# Shaping a nanobody against PraB

A leucine in a surface loop, flanked by glycines on one side and a second leucine on the other, was the most distinctive residue of this site on PraB, an alkane oxidation protein activator from Rhodanobacteraceae. The binder was a nanobody (VHH) of 115 residues. All structures and binding effects described here were computational predictions, not measurements.

Target sequence: MNGKNVLRLAASLLMIGSIHAHATKIGPAGSPFSATGTMVMRASGAAPTCNVTLSGVVLPDGSQAVINSVSVSGGLLCGNAKVKGLPWSIQAISPWSAFINGVAFDVPPFSRCGPATVNAQWNNNTNTLSVVRQPLGGNCTMETLSISPNPAFIFSDNVPAAATP

Starting nanobody: QVQLVESGGGLVQAGGSLRLSCAASGFIGSIKIVYWYRQAPGKEREWVAAISMTKPEDEYADSVKGRFTISRDNAKNTVYLQMNSLKPEDTAVYYCYVKNRGSYWGQGTQVTVSA

Computed backbone of the complex, before any changes:
Amino acid sequence: MNGKNVLRLAASLLMIGSIHAHATKIGPAGSPFSATGTMVMRASGAAPTCNVTLSGVVLPDGSQAVINSVSVSGGLLCGNAKVKGLPWSIQAISPWSAFINGVAFDVPPFSRCGPATVNAQWNNNTNTLSVVRQPLGGNCTMETLSISPNPAFIFSDNVPAAATP
Amino acid sequence: QVQLVESGGGLVQAGGSLRLSCAASGFIGSIKIVYWYRQAPGKEREWVAAISMTKPEDEYADSVKGRFTISRDNAKNTVYLQMNSLKPEDTAVYYCYVKNRGSYWGQGTQVTVSA
């Protein structure tokens, strides 16, 4: 094998080597949570800044944070959006990244946003899940998201089990 | 029978002004928020402004901030859109919208701004 082929194979093995590690988990496992912050969503020619609260539970195995409730409030346009497609979920991809799966909104009159998977950044030090400019479909864009769960989340490959006998 | 009726559209030269009205009737319960939307030929309908009927709150699309002013007269159940410094890009059919147990649109009023 030439050096480039070995390097490509080694890069593929590094991706496969990530499979050898346990999947990144969200702690505290089994815990109910409430994540609050702000969102800017572009739809129907508007991009208001809204307060957002996501509530749910981290699964007992820490594989996902299931979002059972989303509320959007703030300015006049924020009450017009209807949250769709619950439950959503947060899936840790690495200690610093996540997907938010199933994101969907109806924004009258025109926009059926999502369902979409949104790429998010995670920061253990600031306890913040953030999004920058993610398409939702339906000519909708999540321009920003910045939310912080309570209790705080820890993304790690070594998240302890929710319960020990 | 719920109705929203827009009026006040017309033809105006760039830099001119128009005042639109949206009169609401037949709603069960109080109207909380009235929205103005517009639709230019070949484009999707877009939001322009909103006003609370119960609080001193209003909001504007960035494209109209500083040029348009939304106001209300609760005794008449009517909302106004004062449009100043009009541009050709403001040419559209203007609709008022209320969400109140359902979604309600007016018939629209044409605004045409010539260069």
């Amino acid at each position: 094998m030439n050096g480039k082929n070995v390097l490509r194979l080694a890069a593929s093995l590094l991706m496969i080597g990530s499979i050898h590690a346990h999947a990144t988990k969200i702690g505290p496992a089994g815990s109910p949570f409430s994540a609050t912050g702000t969102m800017v969503m572009r739809a129907s020619g508007a991009a208001p800044t809204c307060n957002v609260t996501l509530s749910g539970v981290v699964l007992p195995d820490g594989s996902q944070a299931v979002i059972n409730s989303v509320s959007v409030s703030g300015g006049l346009l924020c009450g017009n959006a209807k949250v769709k497609g619950l439950p959503w979920s947060i899936q840790a991809i690495s200690p610093w990244s996540a997907f938010i799966n199933g994101v969907a909104f109806d924004v009258p009159p025109f926009s059926r946003c999502g369902p979409a998977t949104v790429n998010a950044q995670w920061n253990n030090n600031t306890n913040t899940l953030s999004v920058v400019r993610q398409p939702l479909g339906g000519n909708c864009t999540m321009e920003t998201l910045s939310i912080s769960p309570n209790p705080a989340f820890i993304f790690s490959d070594n998240v302890p089990a929710a319960a020990t006998p | 029978q719920v109705q929203l009726v827009e009026s006040g559209g017309g033809l105006v030269q760039a830099g001119g002004s128009l005042r639109l009205s949206c009169a609401a009737s037949g709603f069960i319960g109080s109207i909380k928020i009235v929205y103005w939307y517009r639709q230019a030929p070949g484009k999707e309908r877009e939001w322009v402004a909103a006003i609370s009927m119960t609080k001193p709150e209003d909001e504007y699309a960035d494209s109209v901030k500083g040029r348009f002013t939304i106001s209300r007269d609760n005794a008449k159940n009517t909302v106004y859109l004062q449009m100043n410094s009009l541009k050709p890009e403001d040419t559209a059919v203007y609709y008022c919208y209320v969400k109140n147990r359902g979604s309600y649109w007016g018939q629209g009023t044409q605004v045409t701004v010539s260069a």

Residues are numbered sequentially along each chain, without an antibody numbering scheme. The leucine was the target's L76, and the nanobody surrounded it with I33 from CDR1 and A50, E57 and E59 from CDR2. The nanobody's Y35 and E59 also hydrogen bonded to its backbone.

A second patch, the target's P108, P109 and F110, met the CDR3 residue Y97 and the framework residues Y37, W105 and R45. Elsewhere in the framework, W47 lay against the target's A46 and L77 and formed a backbone hydrogen bond with S44, while E44 hydrogen bonded to the target's N139.

Each trial was built on the current lead, the best design up to that point, and compared with it. All substitutions were in the nanobody.

Trial 1. Once E57K was introduced, the nanobody was predicted to bind neither more tightly nor more weakly. This CDR2 residue rested against the target's L76 as either glutamate or lysine. Both have methylene groups that can lie along a leucine, which may be why reversing the charge mattered so little. The starting design remained the current lead.

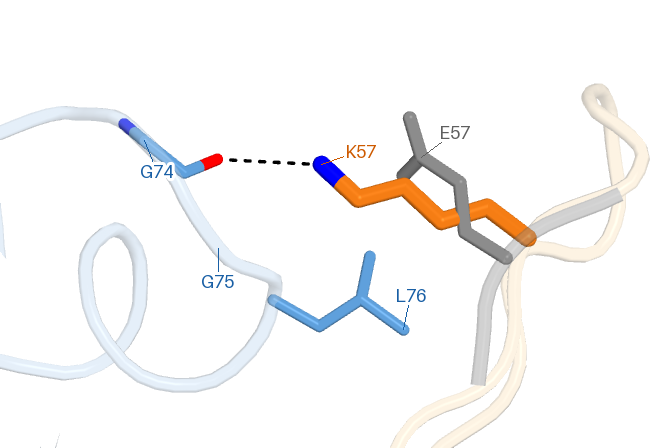
Close-up of E57K near the target's G74, G75 and L76, with the old side chain gray, the new one orange and target residues blue. Throughout, dashed lines are the polar contacts of just the one model drawn; the description keeps to bonds found in a majority of the models.

Trial 2. With D58W, the predicted verdict for binding was no change. D58, in CDR2, only grazed the target's L76, and the much larger tryptophan did no more. Extra hydrophobic surface generally helps only when it has something to cover, and this ring apparently found little. The substitution was not kept.

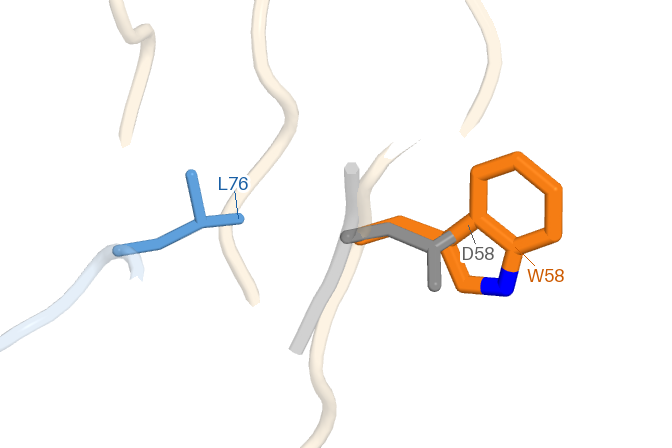
Close-up of D58W with the target's L76.

Trial 3. For E59W, the computed call was far worse. In CDR2, E59 had lain against the target's G75 and L76 and hydrogen bonded to the L76 backbone, whereas the variant could not be placed on the target with confidence. Tryptophan cannot accept a hydrogen bond as a carboxylate does, so loss of that bond was a plausible cause. E59 stayed.

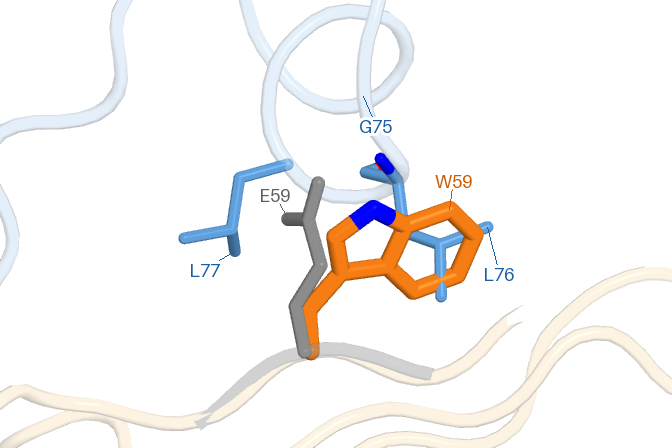
Close-up of E59W, with the variant laid onto the earlier design's pose beside the target's G75, L76 and L77.

Trial 4. Once Y97I was made, the modelled binder was about as tight as before. At the base of CDR3, tyrosine had touched the target's P108. Isoleucine met P109 and F110 instead, and the nanobody's Y37 also reached F110. One set of nonpolar contacts seemed to have been traded for another of similar worth, and the current lead kept Y97.

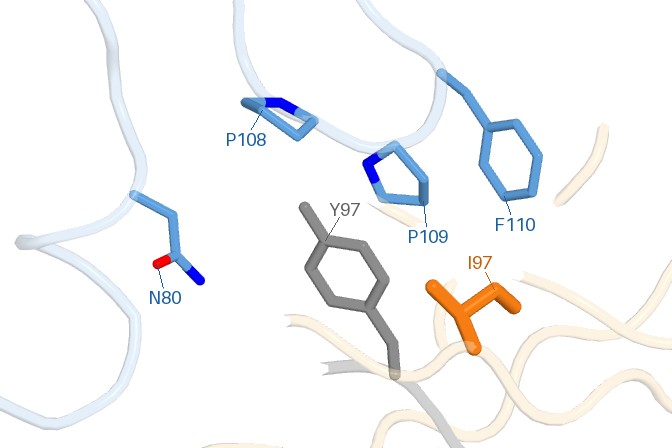
Close-up of Y97I among the target's N80, P108, P109 and F110.

Trial 5. With K99Y, the predicted verdict was improvement. The CDR3 lysine had only brushed the target's N80, but tyrosine settled against P108, and the nanobody's Y97 gained contact with P109. Aromatic rings sit well on proline rings, which probably outweighed the loss of Y35's packing against the target's N80 and of W47's backbone bond to S44. This variant became the current lead.

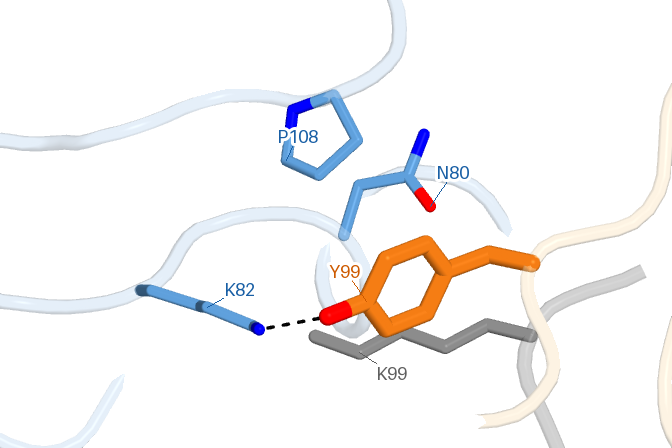
Close-up of K99Y near the target's N80, K82 and P108.

Trial 6. For E57K/D58T, the computed call was better. K57 leaned on the target's L76 as glutamate had, and T58 was as marginal a neighbor as aspartate, so the contacts did not explain the gain. E57K alone had been neutral in the starting design, but D58T was never tried alone, leaving open whether it or the combination was responsible. Both were carried forward.

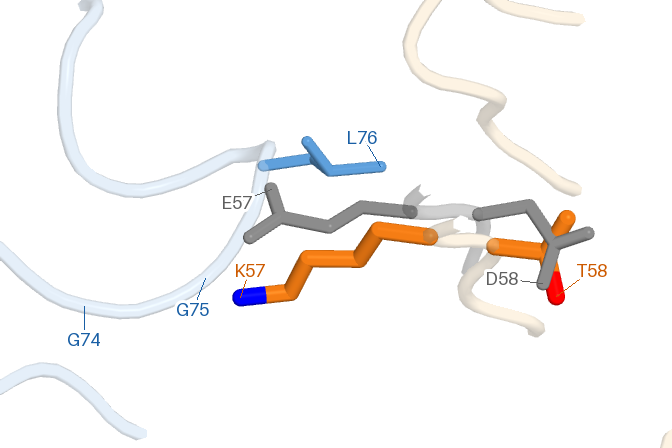
Close-up of E57K/D58T beside the target's G74, G75 and L76.

Trial 7. Once E59H was introduced, the nanobody became a far weaker binder in the prediction. No reliable pose emerged to replace the one in which glutamate fitted against the target's G75 and L76. Histidine can form hydrogen bonds, but its ring differs in shape and usually lacks a negative charge, so polarity alone was apparently not enough to hold the L76 backbone. The substitution was dropped.

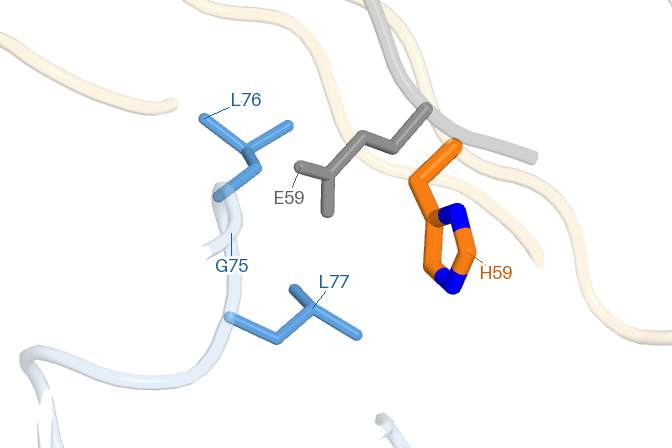
Close-up of E59H with the target's G75, L76 and L77.

Trial 8. With Y35H, the predicted verdict was impairment. In the current lead, Y35 of CDR1 lay against the target's L77 and hydrogen bonded to both N80 and the L76 backbone. The shorter histidine made neither bond and only skimmed L77 and N80, while the nanobody's A50 and K57 lost their hold on L76.

Other contacts adjusted: Y37 reached the target's F110, E59 reached L77, and W47's backbone bond moved from G45, its partner in the current lead, back to S44. These gains apparently could not replace tyrosine's ring and hydroxyl, and Y35 was retained.

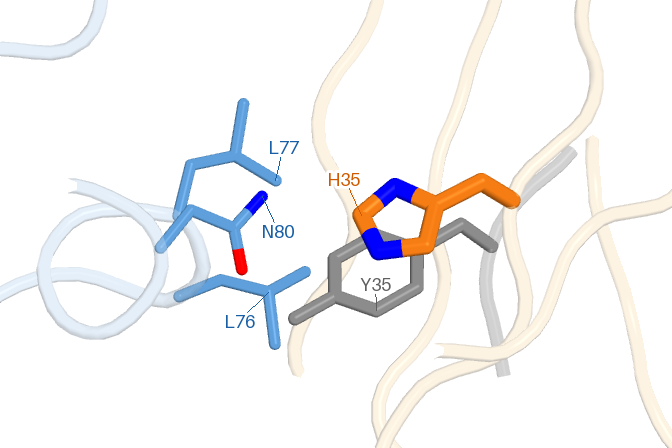
Close-up of Y35H near the target's L76, L77 and N80.

Trial 9. For Y35K, the computed call was far worse. Lysine lost tyrosine's hydrogen bonds and made only glancing contact with the target's L77, N80 and P108. The nanobody's E59 came away from G75, W47's backbone bond again moved to S44, and Y37 and W105 gained contact with F110. Lysine has length but no ring, and its charge is costly near leucines, which might explain the larger drop than with histidine. The current lead stood.

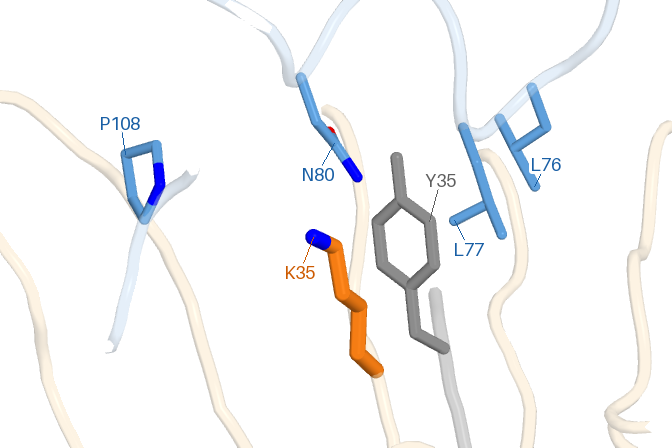
Close-up of Y35K with the target's L76, L77, N80 and P108.

Trial 10. Once Y97R was made, the nanobody was expected to bind far more weakly. Tyrosine had rested on the target's P109, whereas the arginine variant had no dependable placement. Since isoleucine had been tolerated in the starting design, the likelier problem was a charged group in a nonpolar patch, rather than loss of the ring. Y97 was kept.

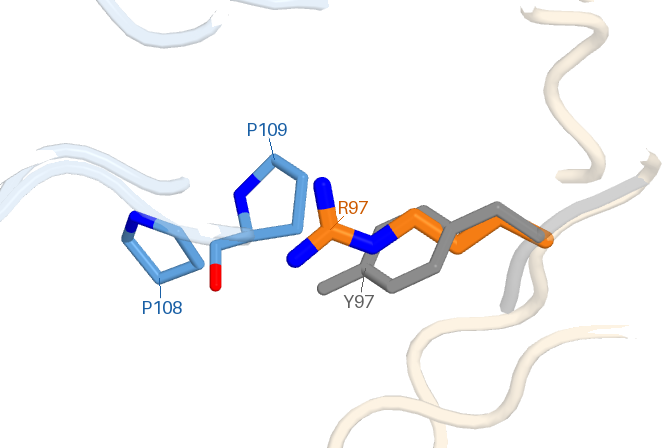
Close-up of Y97R, with the variant laid onto the earlier design's pose near the target's P108 and P109.

Trial 11. With I33L/S52I, the predicted verdict was severe impairment. I33 in CDR1 had pressed against the target's L76, and S52 in CDR2 had lain at its fringe; after the change, the model settled on no convincing complex. Differently branched or added bulk could have crowded L76, but the effects of the two substitutions could not be separated. Neither was kept.

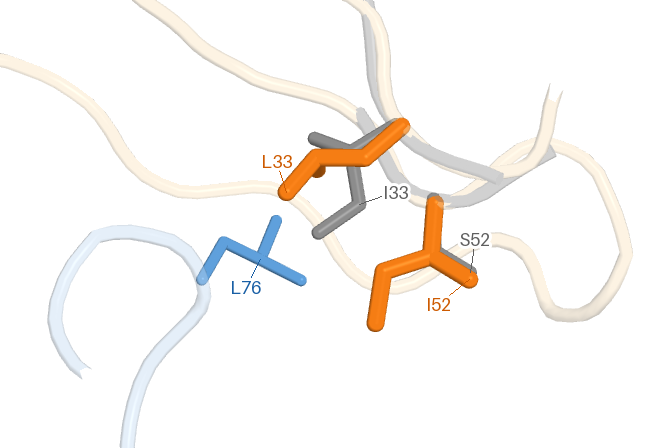
Close-up of I33L/S52I, with the variant laid onto the earlier design's pose around the target's L76.

Trial 12. For K57R, the computed call was no difference. Arginine lay against the target's L76 just as lysine had. Glutamate, lysine and arginine had all made this contact, suggesting that it relied on the carbon chain more than on the group at its tip. The current lead kept K57.

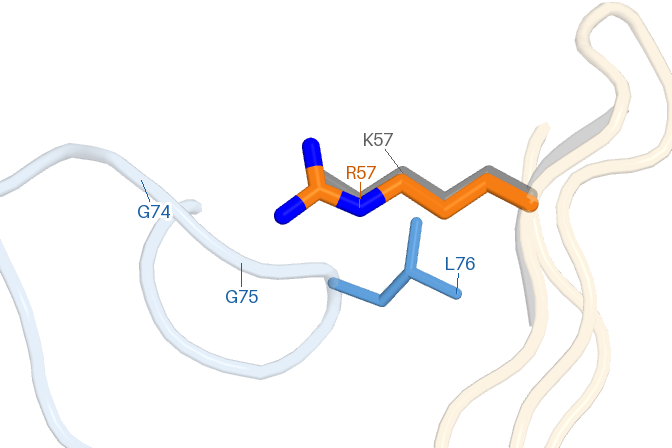
Close-up of K57R beside the target's G74, G75 and L76.

Trial 13. Once I33D/Y97H was introduced, the modelled nanobody became a far weaker binder. I33 and Y97 had covered the target's L76 and P109, respectively, and the variant's position on the target was uncertain. Each substitution put a more polar group against a nonpolar surface, so either or both could have done the damage. The pair was discarded.

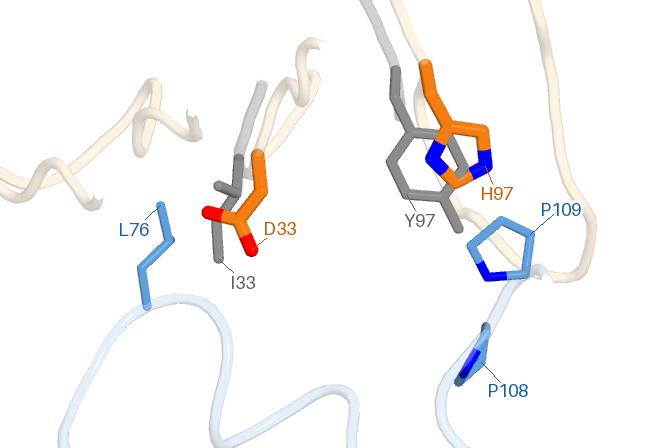
Close-up of I33D/Y97H with the target's L76, P108 and P109.

Trial 14. With I33V, the predicted verdict was improvement. Valine preserved isoleucine's contact with the target's L76, so no new partner accounted for the gain. It keeps the branch at the beta carbon but is one carbon smaller, and may have let L76 seat more comfortably. That reading fitted the leucine and aspartate variants, although both had carried a second substitution. V33 entered the current lead.

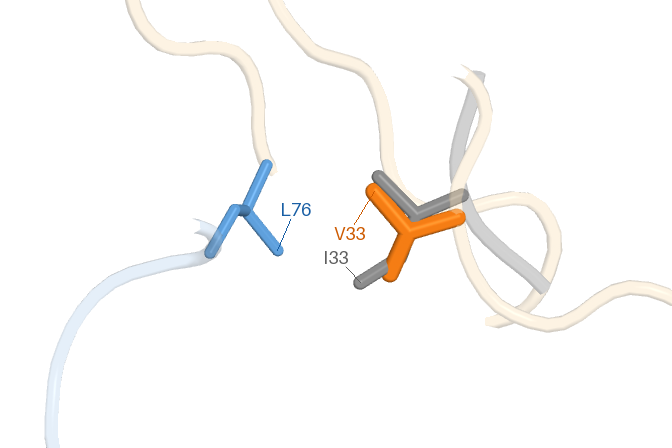
Close-up of I33V against the target's L76.

Trial 15. For S103N, the computed call was no difference. The CDR3 serine had been at the margin of the target's P108 and P109, whereas asparagine lay against P109 and hydrogen bonded to its backbone. A new hydrogen bond often just replaces one made with water, which may be why it brought no clear benefit. S103 stayed.

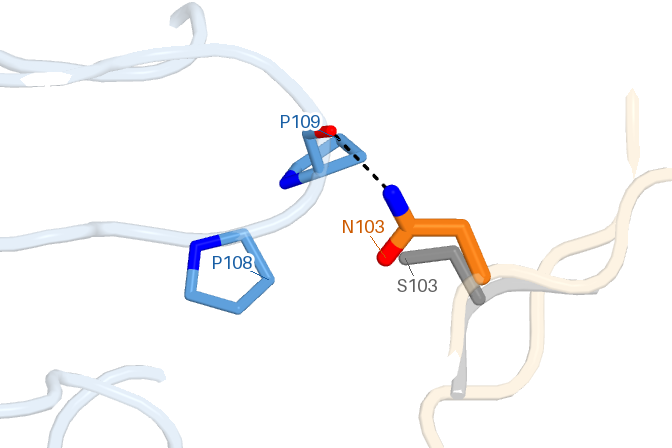
Close-up of S103N near the target's P108 and P109.

Trial 16. Once R101G/G102R was made, the nanobody was predicted to bind more tightly. Neither CDR3 position touched the target consistently before or after, so direct contacts offered no explanation. The swap preserved net charge but moved a flexible glycine, perhaps easing the loop's conformation. Both substitutions were carried forward, with no way to divide the credit.

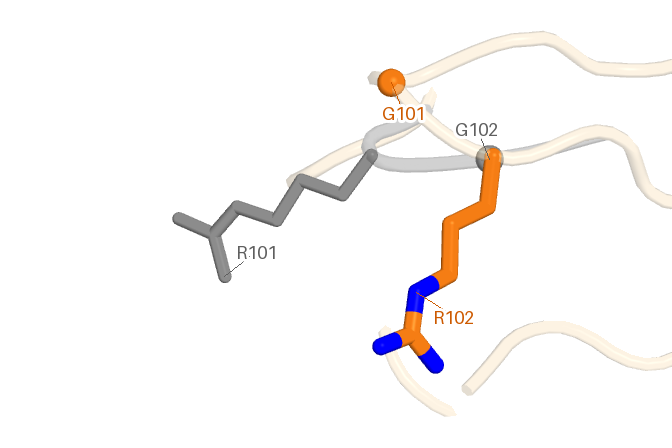
Close-up of R101G/G102R, with no target residue near enough to be drawn.

Trial 17. With E59L, the predicted verdict was severe impairment. Glutamate's fit against the target's G75 and L76 gave way to a complex that could not be modelled reliably. Leucine might seem a natural partner for L76, but its side chain cannot hydrogen bond to the backbone. Together with tryptophan and histidine, it pointed to a specific need for glutamate's carboxylate and reach. E59 was retained.

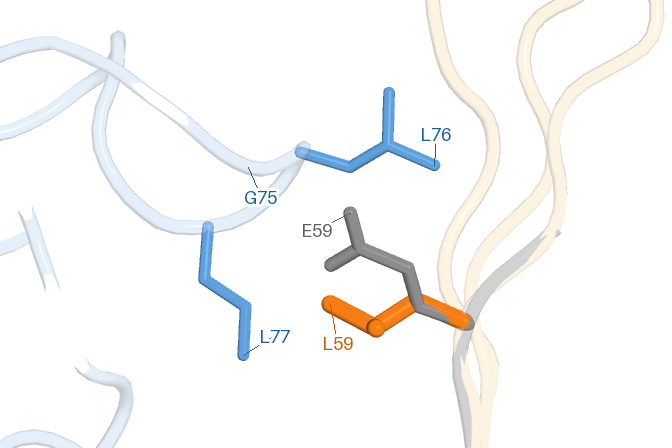
Close-up of E59L, with the variant laid onto the earlier design's pose beside the target's G75, L76 and L77.

Trial 18. For Y99N, the computed call was worse. In the current lead, Y99 spanned the target's N80 and P108, while asparagine kept only the P108 contact. Like the original lysine, it lacked a broad, flat face, which was probably what suited tyrosine to this spot. The substitution was not kept.

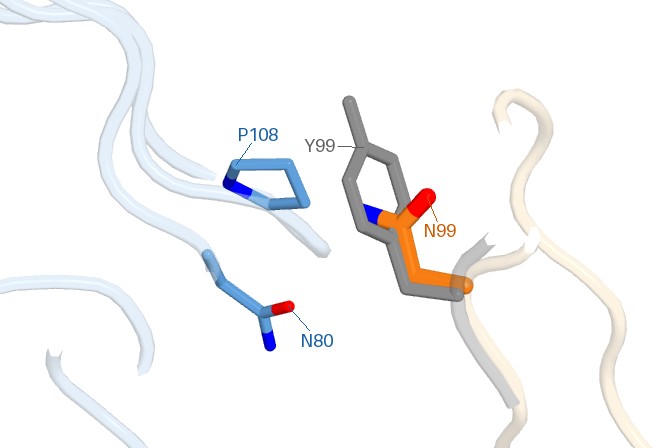
Close-up of Y99N with the target's N80 and P108.

The best design overall carried I33V/E57K/D58T/K99Y/R101G/G102R. Its predicted binding was far better than that of the starting nanobody, and its interface was modelled with confidence.

Final nanobody: QVQLVESGGGLVQAGGSLRLSCAASGFIGSIKVVYWYRQAPGKEREWVAAISMTKPKTEYADSVKGRFTISRDNAKNTVYLQMNSLKPEDTAVYYCYVYNGRSYWGQGTQVTVSA

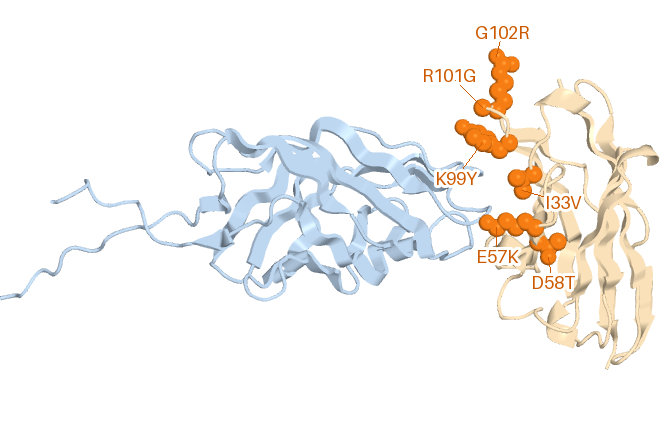
The whole final complex, with the target pale blue, the nanobody pale orange and side chains that differ from the start as orange spheres.

The predictions favored a binder that enclosed the target's L76 while hydrogen bonding to its backbone. That meant glutamate at nanobody position 59, tyrosine at 35 to engage the target's L77 and N80 as well, and a compact hydrophobic residue at 33, where valine did best. Position 57 accepted long side chains of either charge.

At the target's prolines, the predictions favored tyrosine at nanobody position 99 and a hydrophobic side chain, tyrosine or isoleucine, at 97. The framework residues Y37, E44, R45 and W47, together with W105, and A50 in CDR2 completed the interface but were never varied. K57 with T58, and G101 with R102, were favored as pairs for reasons the contacts did not reveal.

The changes to avoid, by these predictions, were replacing the nanobody's E59 or Y35, putting arginine at 97 and shrinking Y99 to asparagine. The pairs I33L/S52I and I33D/Y97H also argued, less specifically, against crowding the target's L76 or setting polar side chains against its nonpolar patches.